# A helical minibinder against a DUF4352 domain-containing protein

The surface covered by the binder was a patchwork of strands and loops, where acidic side chains lay among tyrosines and other hydrophobic groups. It belonged to a DUF4352 domain-containing protein from Bacillaceae, and the binder, an 86-residue miniprotein, laid two helices across it.

Target sequence: MKKLLLILLAAIFVAGCSDNGEDTNSEPSENEGTSETETEDENTETENEKKAIYQIGETADITSDVYGFPYQVTVNSFELTTESVDGLSLEDLNYSAEEGARFAVANVTIKNTGDSSFVPQDKISAQLFLENEYDLPSEDDTFKERYEELAPGDEITGNLVYTDSYFYENEVVYLTYEAEAIDDETKFELPIQEE

Starting binder sequence: MSEGEREREREREREEQAIRYLERLEELLERAKALFERNLAALEAALKTQNPKKVAHAIKKLEKGYKMSMKLIDDLMASVEKRNKQ

Structure prediction before any mutation:
């Protein structure tokens, strides 16, 4: 089943690339210049290029798949709460804590590690992924600094807030960056603790 | 390496990229479908309460979830187009 669908779409890609067959083909032999190895980096740290899943407290080096700029994200803490966050309450959203609604609050730091400015809210999407079923968008009215330009070398810290009535049906959720990237999605594992 | 071998290698790479793109698109579509169905169920529940504020909120959540899902798919397509032009 899946192979027939994949073969059909693969034929479309092959036909669409006919005039790119030559060099102008891009595949610079090196892949896309992501920091390939040039380690340059620090001393002999035995750091892996990229983890499949990061933990709270770890910093992920991320490249925007669409726009190409580098940035870092660290999840500083994660909790479920019924209390207001950044002035936002469950009641403001017509949710009921007695019916199970909670805020899932990830406090994150975003750092611009590139050489040009960007507005994080415009260029970086951070979804909360629930046990491989679906993603939630963050609430808009928190973490106001992500709506302002972030200059090279600067960082901002604030609360990403997600709202749902069934968080406790999950053992873990994932904060996900670059979810559209074919090979380079970044995930932070966020355990759901029992009340 | 002969020229024919290089052409076959390039074709294989394109086929592999196309397969990965389709797999990712399928994954994003399944996530989008799941979120839409959940938000639609929430809207149906809100309608039964006959509470206009709950209905308006459920509609906003449905719209916000749809926009997020479509942006992810659009960004995947943009990434593929960028790779094809290189």
């Amino acid at each position: 089943m899946k192979k027939l669908l994949l073969i059909l779409l693969a034929a479309i890609f092959v036909a669409g690339c006919s005039d790119n067959g030559e060099d102008t083909n891009s595949e610079p032999s090196e892949n896309e210049g992501t920091s390939e190895t040039e380690t340059e980096d620090e001393n002999t740290e035995t750091e892996n290029e990229k983890k499949a899943i990061y933990q709270i407290g770890e910093t992920a080096d991320i490249t925007s798949d669409v726009y190409g700029f580098p940035y870092q994200v660290t999840v500083n803490s994660f909790e479920l709460t019924t209390e207001s966050v950044d002035g936002l309450s469950l009641e403001d959203l017509n949710y009921s804590a007695e019916e199970g609604a909670r805020f899932a609050v990830a406090n994150v730091t975003i750092k611009n590690t590139g050489d040009s400015s960007f507005v994080p809210q415009d260029k970086i999407s951070a979804q909360l992924f629930l046990e491989n079923e679906y993603d939630l968008p963050s609430e808009d009215d928190t973490f106001k600094e992500r709506y302002e330009e972030l200059a090279p070398g600067d960082e901002i810290t604030g609360n990403l807030v997600y709202t749902d009535s069934y968080f406790y049906e999950n053992e873990v959720v994932y904060l996900t960056y670059e979810a559209e990237a074919i090979d380079d999605e970044t995930k932070f594992e966020l355990p759901i603790q029992e009340e | 390496m002969s020229e024919g071998e290089r052409e076959r290698e390039r074709e294989r790479e394109r086929e592999e990229q196309a397969i990965r793109y389709l797999e990712r698109l399928e994954e994003l579509l399944e996530r989008a479908k799941a979120l839409f169905e959940r938000n639609l169920a929430a809207l149906e529940a809100a309608l039964k309460t006959q509470n206009p504020k709950k209905v308006a909120h459920a509609i906003k959540k449905l719209e916000k979830g749809y926009k997020m899902s479509m942006k992810l798919i659009d960004d995947l397509m943009a990434s593929v187009e960028k790779r094809n032009k290189q």

Every structure and every effect on binding described here came from computation rather than experiment. At each step, a script introduced mutations into the parent sequence, meaning the best design up to that point, and the variant was compared with that parent.

## Step 1. Position 38

R38->H raised the predicted affinity. On the binder's first helix, arginine had formed a salt bridge with target D164 and a hydrogen bond to target Y134, while resting against Y134 and Y166. Histidine stayed against both tyrosines and hydrogen-bonded to D164. A compact polar ring may suit this aromatic patch better than a long, flexible cation, although the binder also moved and its K61 lost a hydrogen bond to target Y95. The variant became the parent sequence.

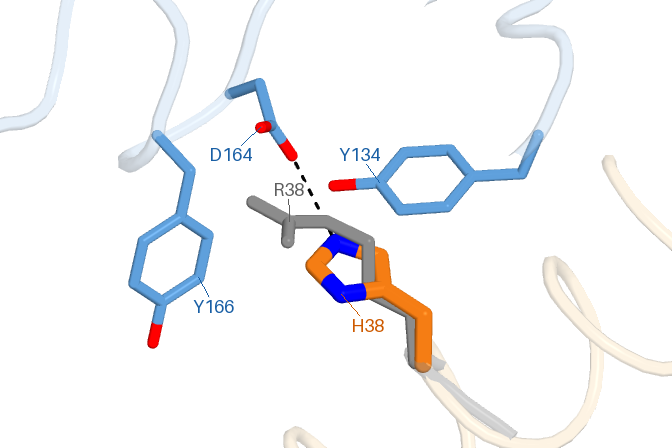
R38->H beside target Y134, D164 and Y166, with the old binder overlaid on the new pose and the old side chain gray, the new one orange and target residues blue. Dashes in these pictures mark polar contacts in a single prediction; the text counts only contacts that most of the models share.

## Step 2. Positions 35, 51 and 57

In the L35->E + N51->D + H57->N mutant, predicted binding was greatly diminished. Binder L35 had rested on target Y134, whereas glutamate only grazed it and brought a negative charge near target D135, a plausible source of repulsion. Binder R31 also lost its salt bridge to D135. On the second helix, position 57 traded target L93 for Y95, while loop position 51 remained without a stable partner. The parent sequence was kept.

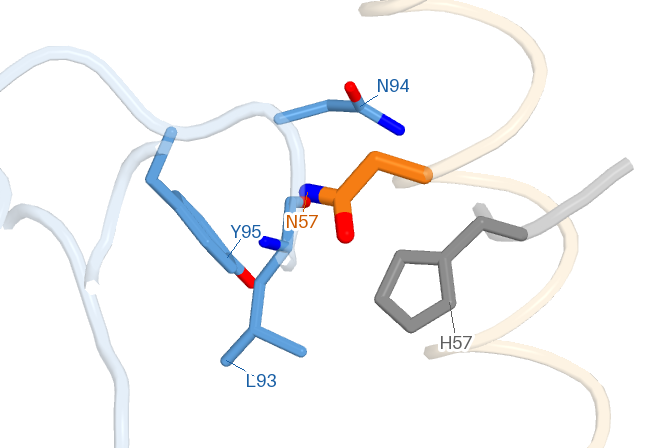
H57->N with target L93, N94 and Y95.

## Step 3. Positions 24, 64 and 76

The modelled interaction with the R24->F + K64->A + L76->Q variant suffered badly. Phenylalanine lay against target E180, A181 and I182, but could not reproduce arginine's backbone hydrogen bonds or its salt bridge to target E185. Alanine likewise gave up lysine's bonds to target D140 and the S138 backbone, and glutamine left target I182 for E180. Removing charge pairs from both helices probably contributed, and the variant was dropped.

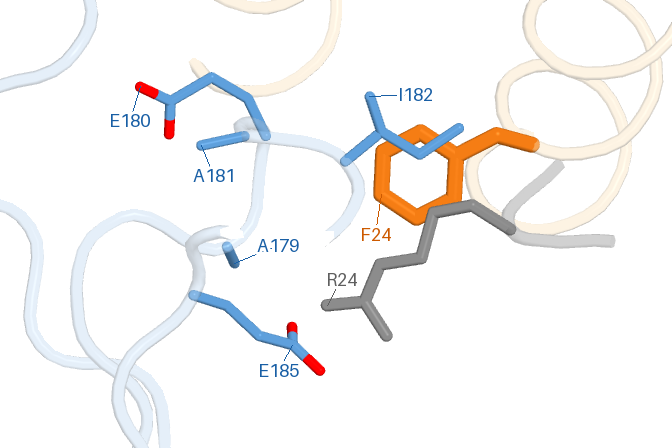
R24->F with target A179, E180, A181, I182 and E185.

## Step 4. Position 60

In the presence of K60->R, predicted binding appeared essentially unaffected. Neither side chain held a lasting contact with the target, and the charge was conserved. Binder K61 regained its hydrogen bond to target Y95 without evident benefit, and the parent sequence stayed in place.

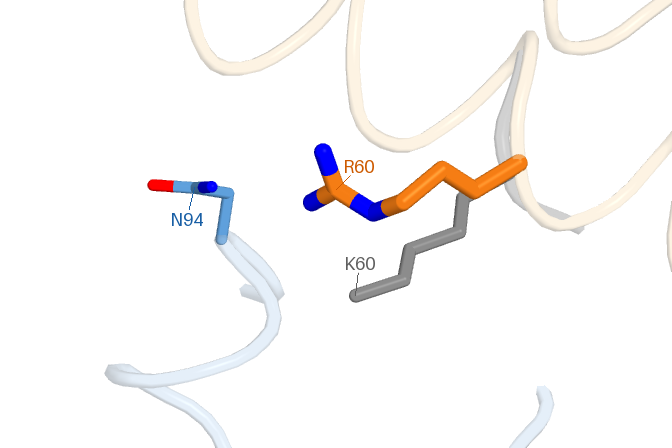
K60->R and target N94, with the old binder overlaid on the new pose.

## Step 5. Positions 17, 28, 54 and 63

Q17->Y + L28->M + K54->F + E63->Q sharply lowered the predicted affinity. Tyrosine reached target I182, methionine settled against target E180, and phenylalanine touched target N94 as lysine had. Position 63 stayed clear of the target. These contacts did not explain the loss, and none of the mutations was kept.

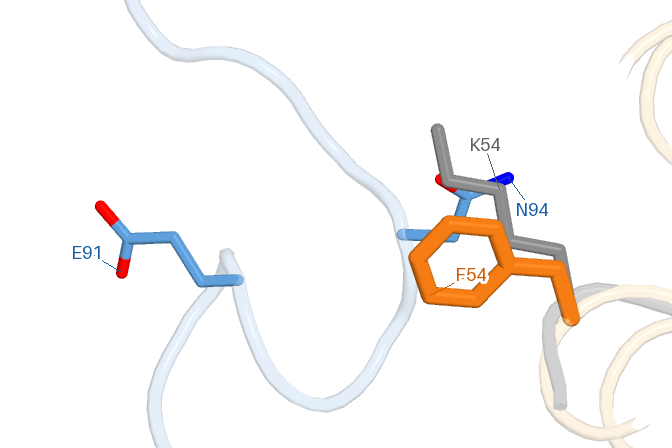
K54->F with target E91 and N94.

## Step 6. Positions 34, 35, 54 and 82

For A34->G + L35->V + K54->E + K82->T, computed binding was much diminished. No reliable complex emerged, so the new contacts were unknown. In the parent sequence, which was retained, L35 had leaned on target Y134, K54 had touched target N94, and K82 had bonded to the backbone of target D65 and V66. Glycine and valine favor helices less than alanine and leucine do, so the first helix may also have been weakened.

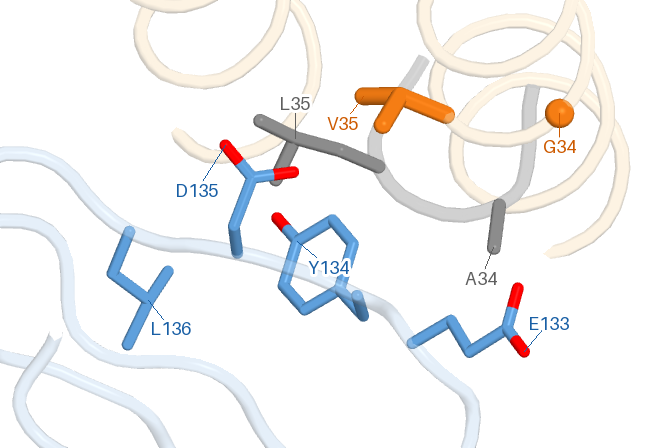
L35->V and A34->G with target E133, Y134, D135 and L136.

## Step 7. Positions 31, 35, 38 and 75

The predicted interaction with the R31->K + L35->F + H38->Y + D75->P variant suffered severely, and its placement was uncertain. The first-helix mutations replaced side chains that had engaged target F129, Y134, D135 and D164. Proline, which lacks the backbone NH needed within a helix, may have distorted the second helix where D75 had met target V66 and E180. The variant was set aside.

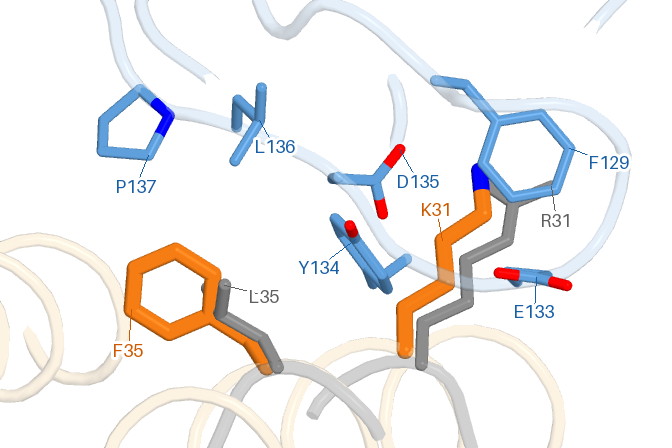
R31->K and L35->F with target F129 and E133 through P137, the variant overlaid on the earlier pose.

## Step 8. Position 72

With L72->N present, modelled binding appeared about the same. Leucine on the second helix had lain against target Q127, and asparagine hydrogen-bonded to it instead. Glutamine offers both a nonpolar stem and a polar amide, which may explain why either partner served. The parent sequence kept its leucine.

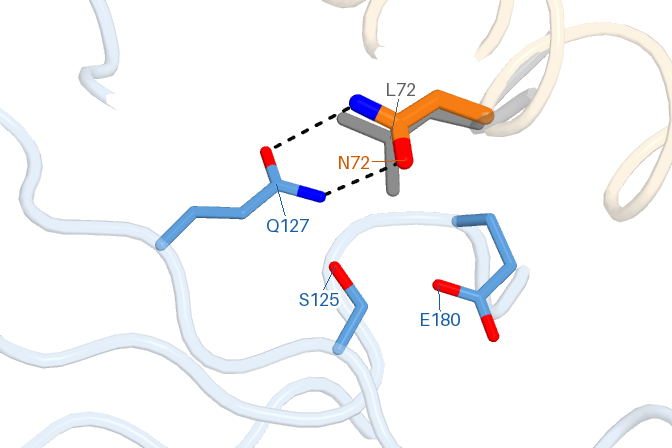
L72->N with target S125, Q127 and E180, the old binder overlaid on the new pose.

## Step 9. Positions 31, 36, 63 and 79

R31->Y + F36->Y + E63->T + S79->N lowered the predicted affinity substantially. Tyrosine at binder position 31 met target F129, E133 and Y134 but forfeited the salt bridge to D135. Asparagine preserved serine's hydrogen bond to target D65, and positions 36 and 63 had no persistent partners. The missing charge pair was a likely contributor, though it was not tested alone. The parent sequence stood.

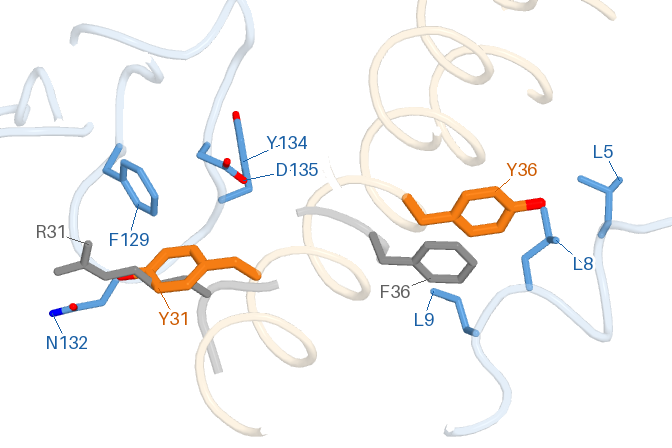
R31->Y and F36->Y with target residues including F129, N132, Y134 and D135.

## Step 10. Positions 31, 53, 63 and 67

The R31->P + K53->N + E63->P + K67->E mutant showed greatly diminished predicted binding, with no dependable arrangement on the target. Of the replaced residues, only R31 had been firmly engaged, through target F129 and D135. A proline in each helix could also have damaged the fold, whether or not it faced the target. Nothing was carried forward.

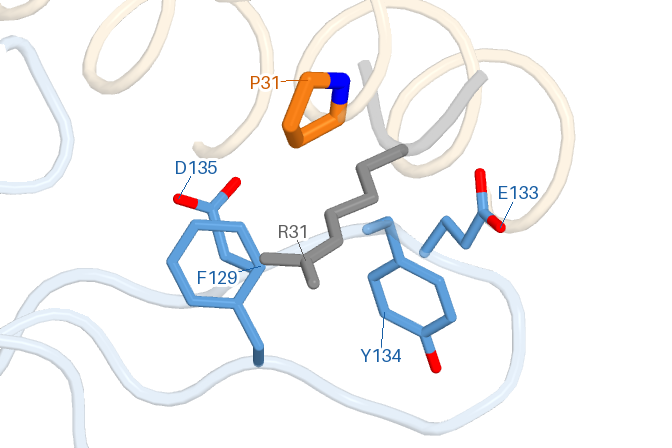
R31->P with target F129, E133, Y134 and D135.

## Step 11. Positions 20, 28 and 75

The computed interaction with the R20->Y + L28->F + D75->A variant suffered heavily. Tyrosine could not replace R20's salt bridge to target D183, and phenylalanine added bulk near target A179 and E180. Alanine removed a negative charge close to E180, but any such relief did not rescue the combination. Without a trustworthy model of the complex, the cause remained open, and the parent sequence was retained.

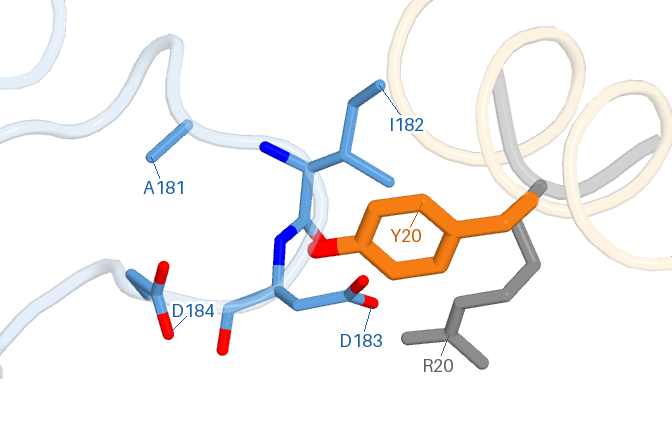
R20->Y with target A181, I182, D183 and D184, the variant overlaid on the earlier pose.

## Step 12. Positions 35, 44 and 67

In the presence of L35->V + E44->I + K67->R, predicted binding appeared far weaker, and the binder could not be placed reliably. Only L35 among these residues had been in sustained contact with the target, at Y134. Shorter, beta-branched valine might reach that ring poorly, although the accompanying mutations could not be excluded as causes. The variant was discarded.

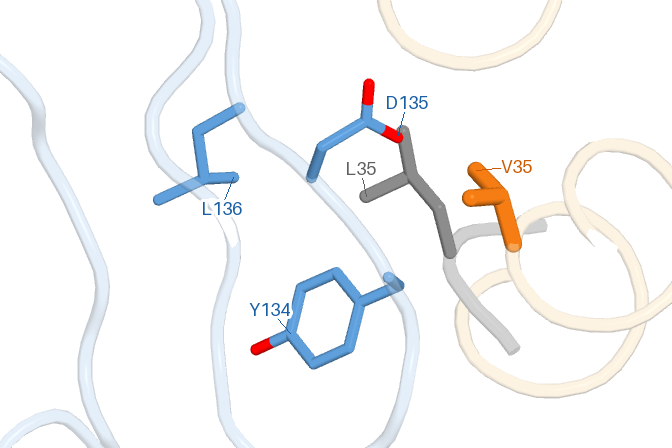
L35->V with target Y134, D135 and L136.

## Step 13. Positions 31, 64 and 76

R31->I + K64->N + L76->M cut the predicted affinity steeply and left the binding geometry unresolved. Neutral side chains replaced the cations that had paired with target D135 and D140, while methionine replaced the leucine resting on target I182. The loss of charge complementarity offered a plausible explanation. The parent sequence was unchanged.

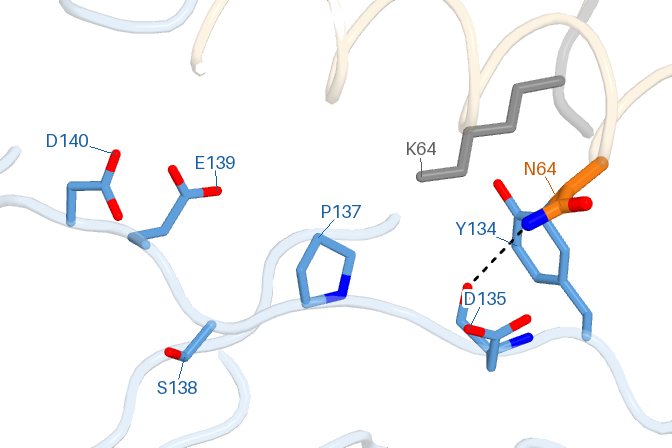
K64->N with target Y134, D135 and P137 through D140.

## Step 14. Positions 61, 68 and 85

For K61->Y + M68->Y + K85->H, modelled binding was diminished. Tyrosine at binder position 61 touched target Y95 and replaced a salt bridge to target E139 with a hydrogen bond. Flexible M68 had spanned target Q127, D135 and P137, but the rigid tyrosine retained only P137, suggesting a poorer fit. Position 85 remained unengaged, and the variant was not adopted.

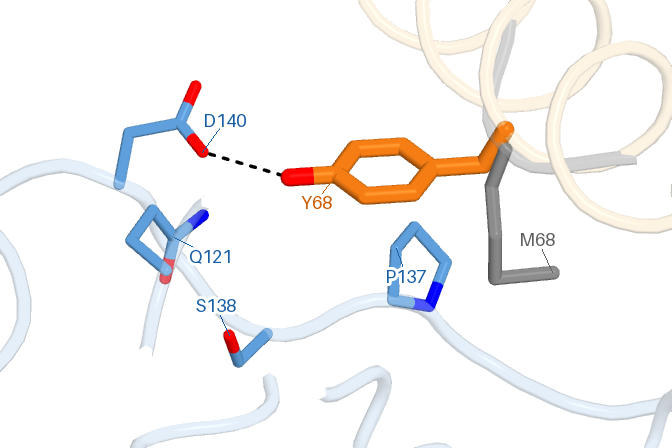
M68->Y with target Q121, P137, S138 and D140, the old binder overlaid on the new pose.

## Step 15. Positions 24, 34, 57 and 59

The predicted interaction with the R24->K + A34->N + H57->N + I59->K variant benefited. Unlike the phenylalanine of step 3, lysine at position 24 kept the bonds to target E185 and the A179 backbone; it also lay along E180 and I182. Where alanine had only brushed target E133, asparagine settled against it and hydrogen-bonded to its backbone. Binder N57 preserved the bond to the backbone of target L93, which it had lost in step 2, and position 59 stayed off the target. The gain could not be assigned to any one mutation, and all four entered the parent sequence.

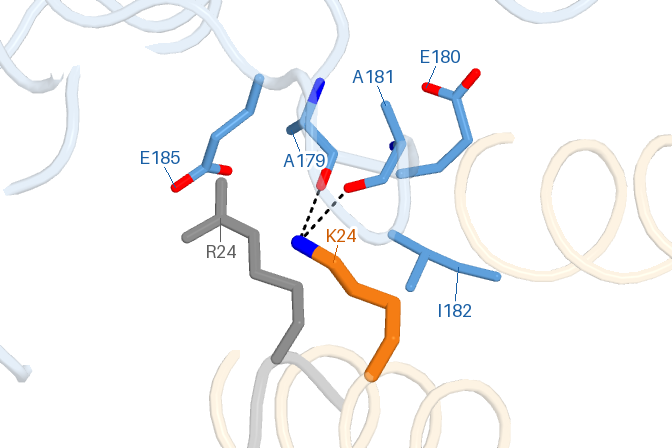
R24->K with target A179, E180, A181, I182 and E185.

## Step 16. Positions 53, 60 and 61

With K53->G + K60->R + K61->M present, computed binding appeared enhanced. Binder R60 now formed a salt bridge with target E139. Methionine gave up lysine's hydrogen bond to target Y95, which binder N57 came to rest against, and position 53 still only skimmed target N94. Since K60->R alone had made little difference in step 4, its new pairing may have depended on the altered neighbors or the shifted pose. This variant became the parent sequence.

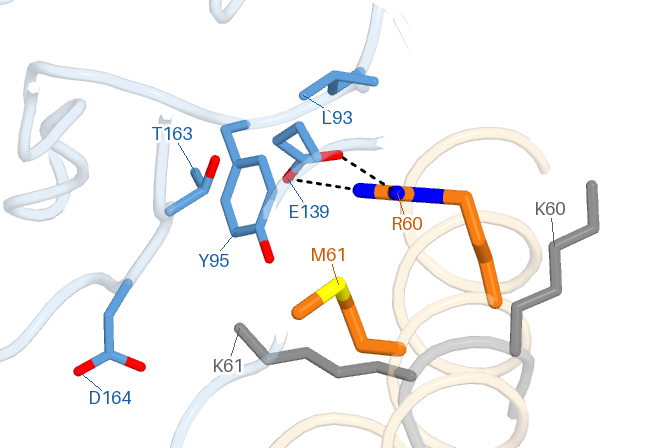
K61->M and K60->R with target L93, Y95, E139, T163 and D164.

## Step 17. Positions 48, 72 and 78

K48->A + L72->N + A78->E left the predicted affinity roughly unchanged. Asparagine again exchanged nonpolar contact with target Q127 for a hydrogen bond. Glutamate lay against target V66, which alanine had scarcely reached, and position 48 remained outside the interface. The parent sequence was kept.

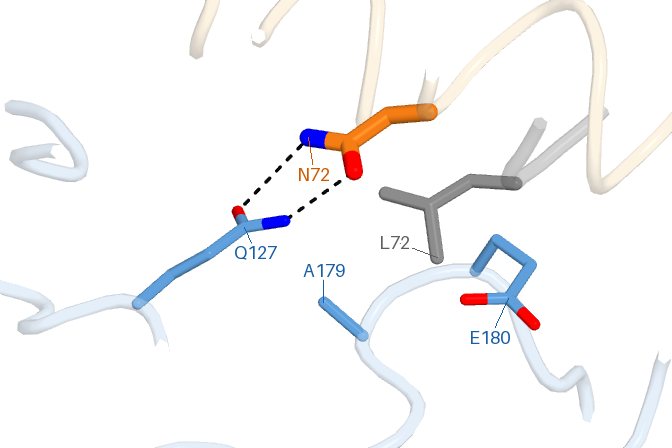
L72->N with target Q127, A179 and E180.

## The final design and the target's preferences

The best design came from step 16 and carried R24->K + A34->N + R38->H + K53->G + H57->N + I59->K + K60->R + K61->M. Its interface was modelled with confidence, and its predicted binding was far better than that of the starting design.

Final binder sequence: MSEGEREREREREREEQAIRYLEKLEELLERAKNLFEHNLAALEAALKTQNPGKVANAKRMLEKGYKMSMKLIDDLMASVEKRNKQ

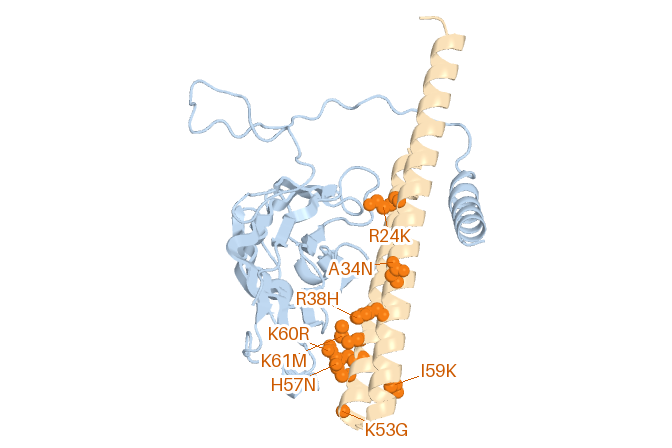
The final complex, with the target pale blue, the binder pale orange and side chains that differ from the start shown as orange spheres.

The predictions favored positive side chains opposite the target's acids. Binder R20, K24, R31, K54, R60 and K64 paired with target D183, E185, D135, E99, E139 and D140, respectively. The exception was opposite target D164, where histidine at position 38, lying against Y134 and Y166, outperformed arginine. This was the only improvement isolated to a single mutation.

Between the charges, the favored design placed aliphatic side chains: binder L35 on target Y134, M68 across Q127, D135 and P137, and L76 on I182. Small polar residues supplied hydrogen bonds, from binder N34 and N57 to the backbone of target E133 and L93, and from binder S79 to target D65. Position 72 accepted either leucine or asparagine.

The predictions argued against prolines within the helices and against replacing binder R31, L35 or K64. Every variant altered at those positions fared far worse, though always with other mutations present. Added aromatic bulk was likewise never part of a predicted gain, even when it made new contacts.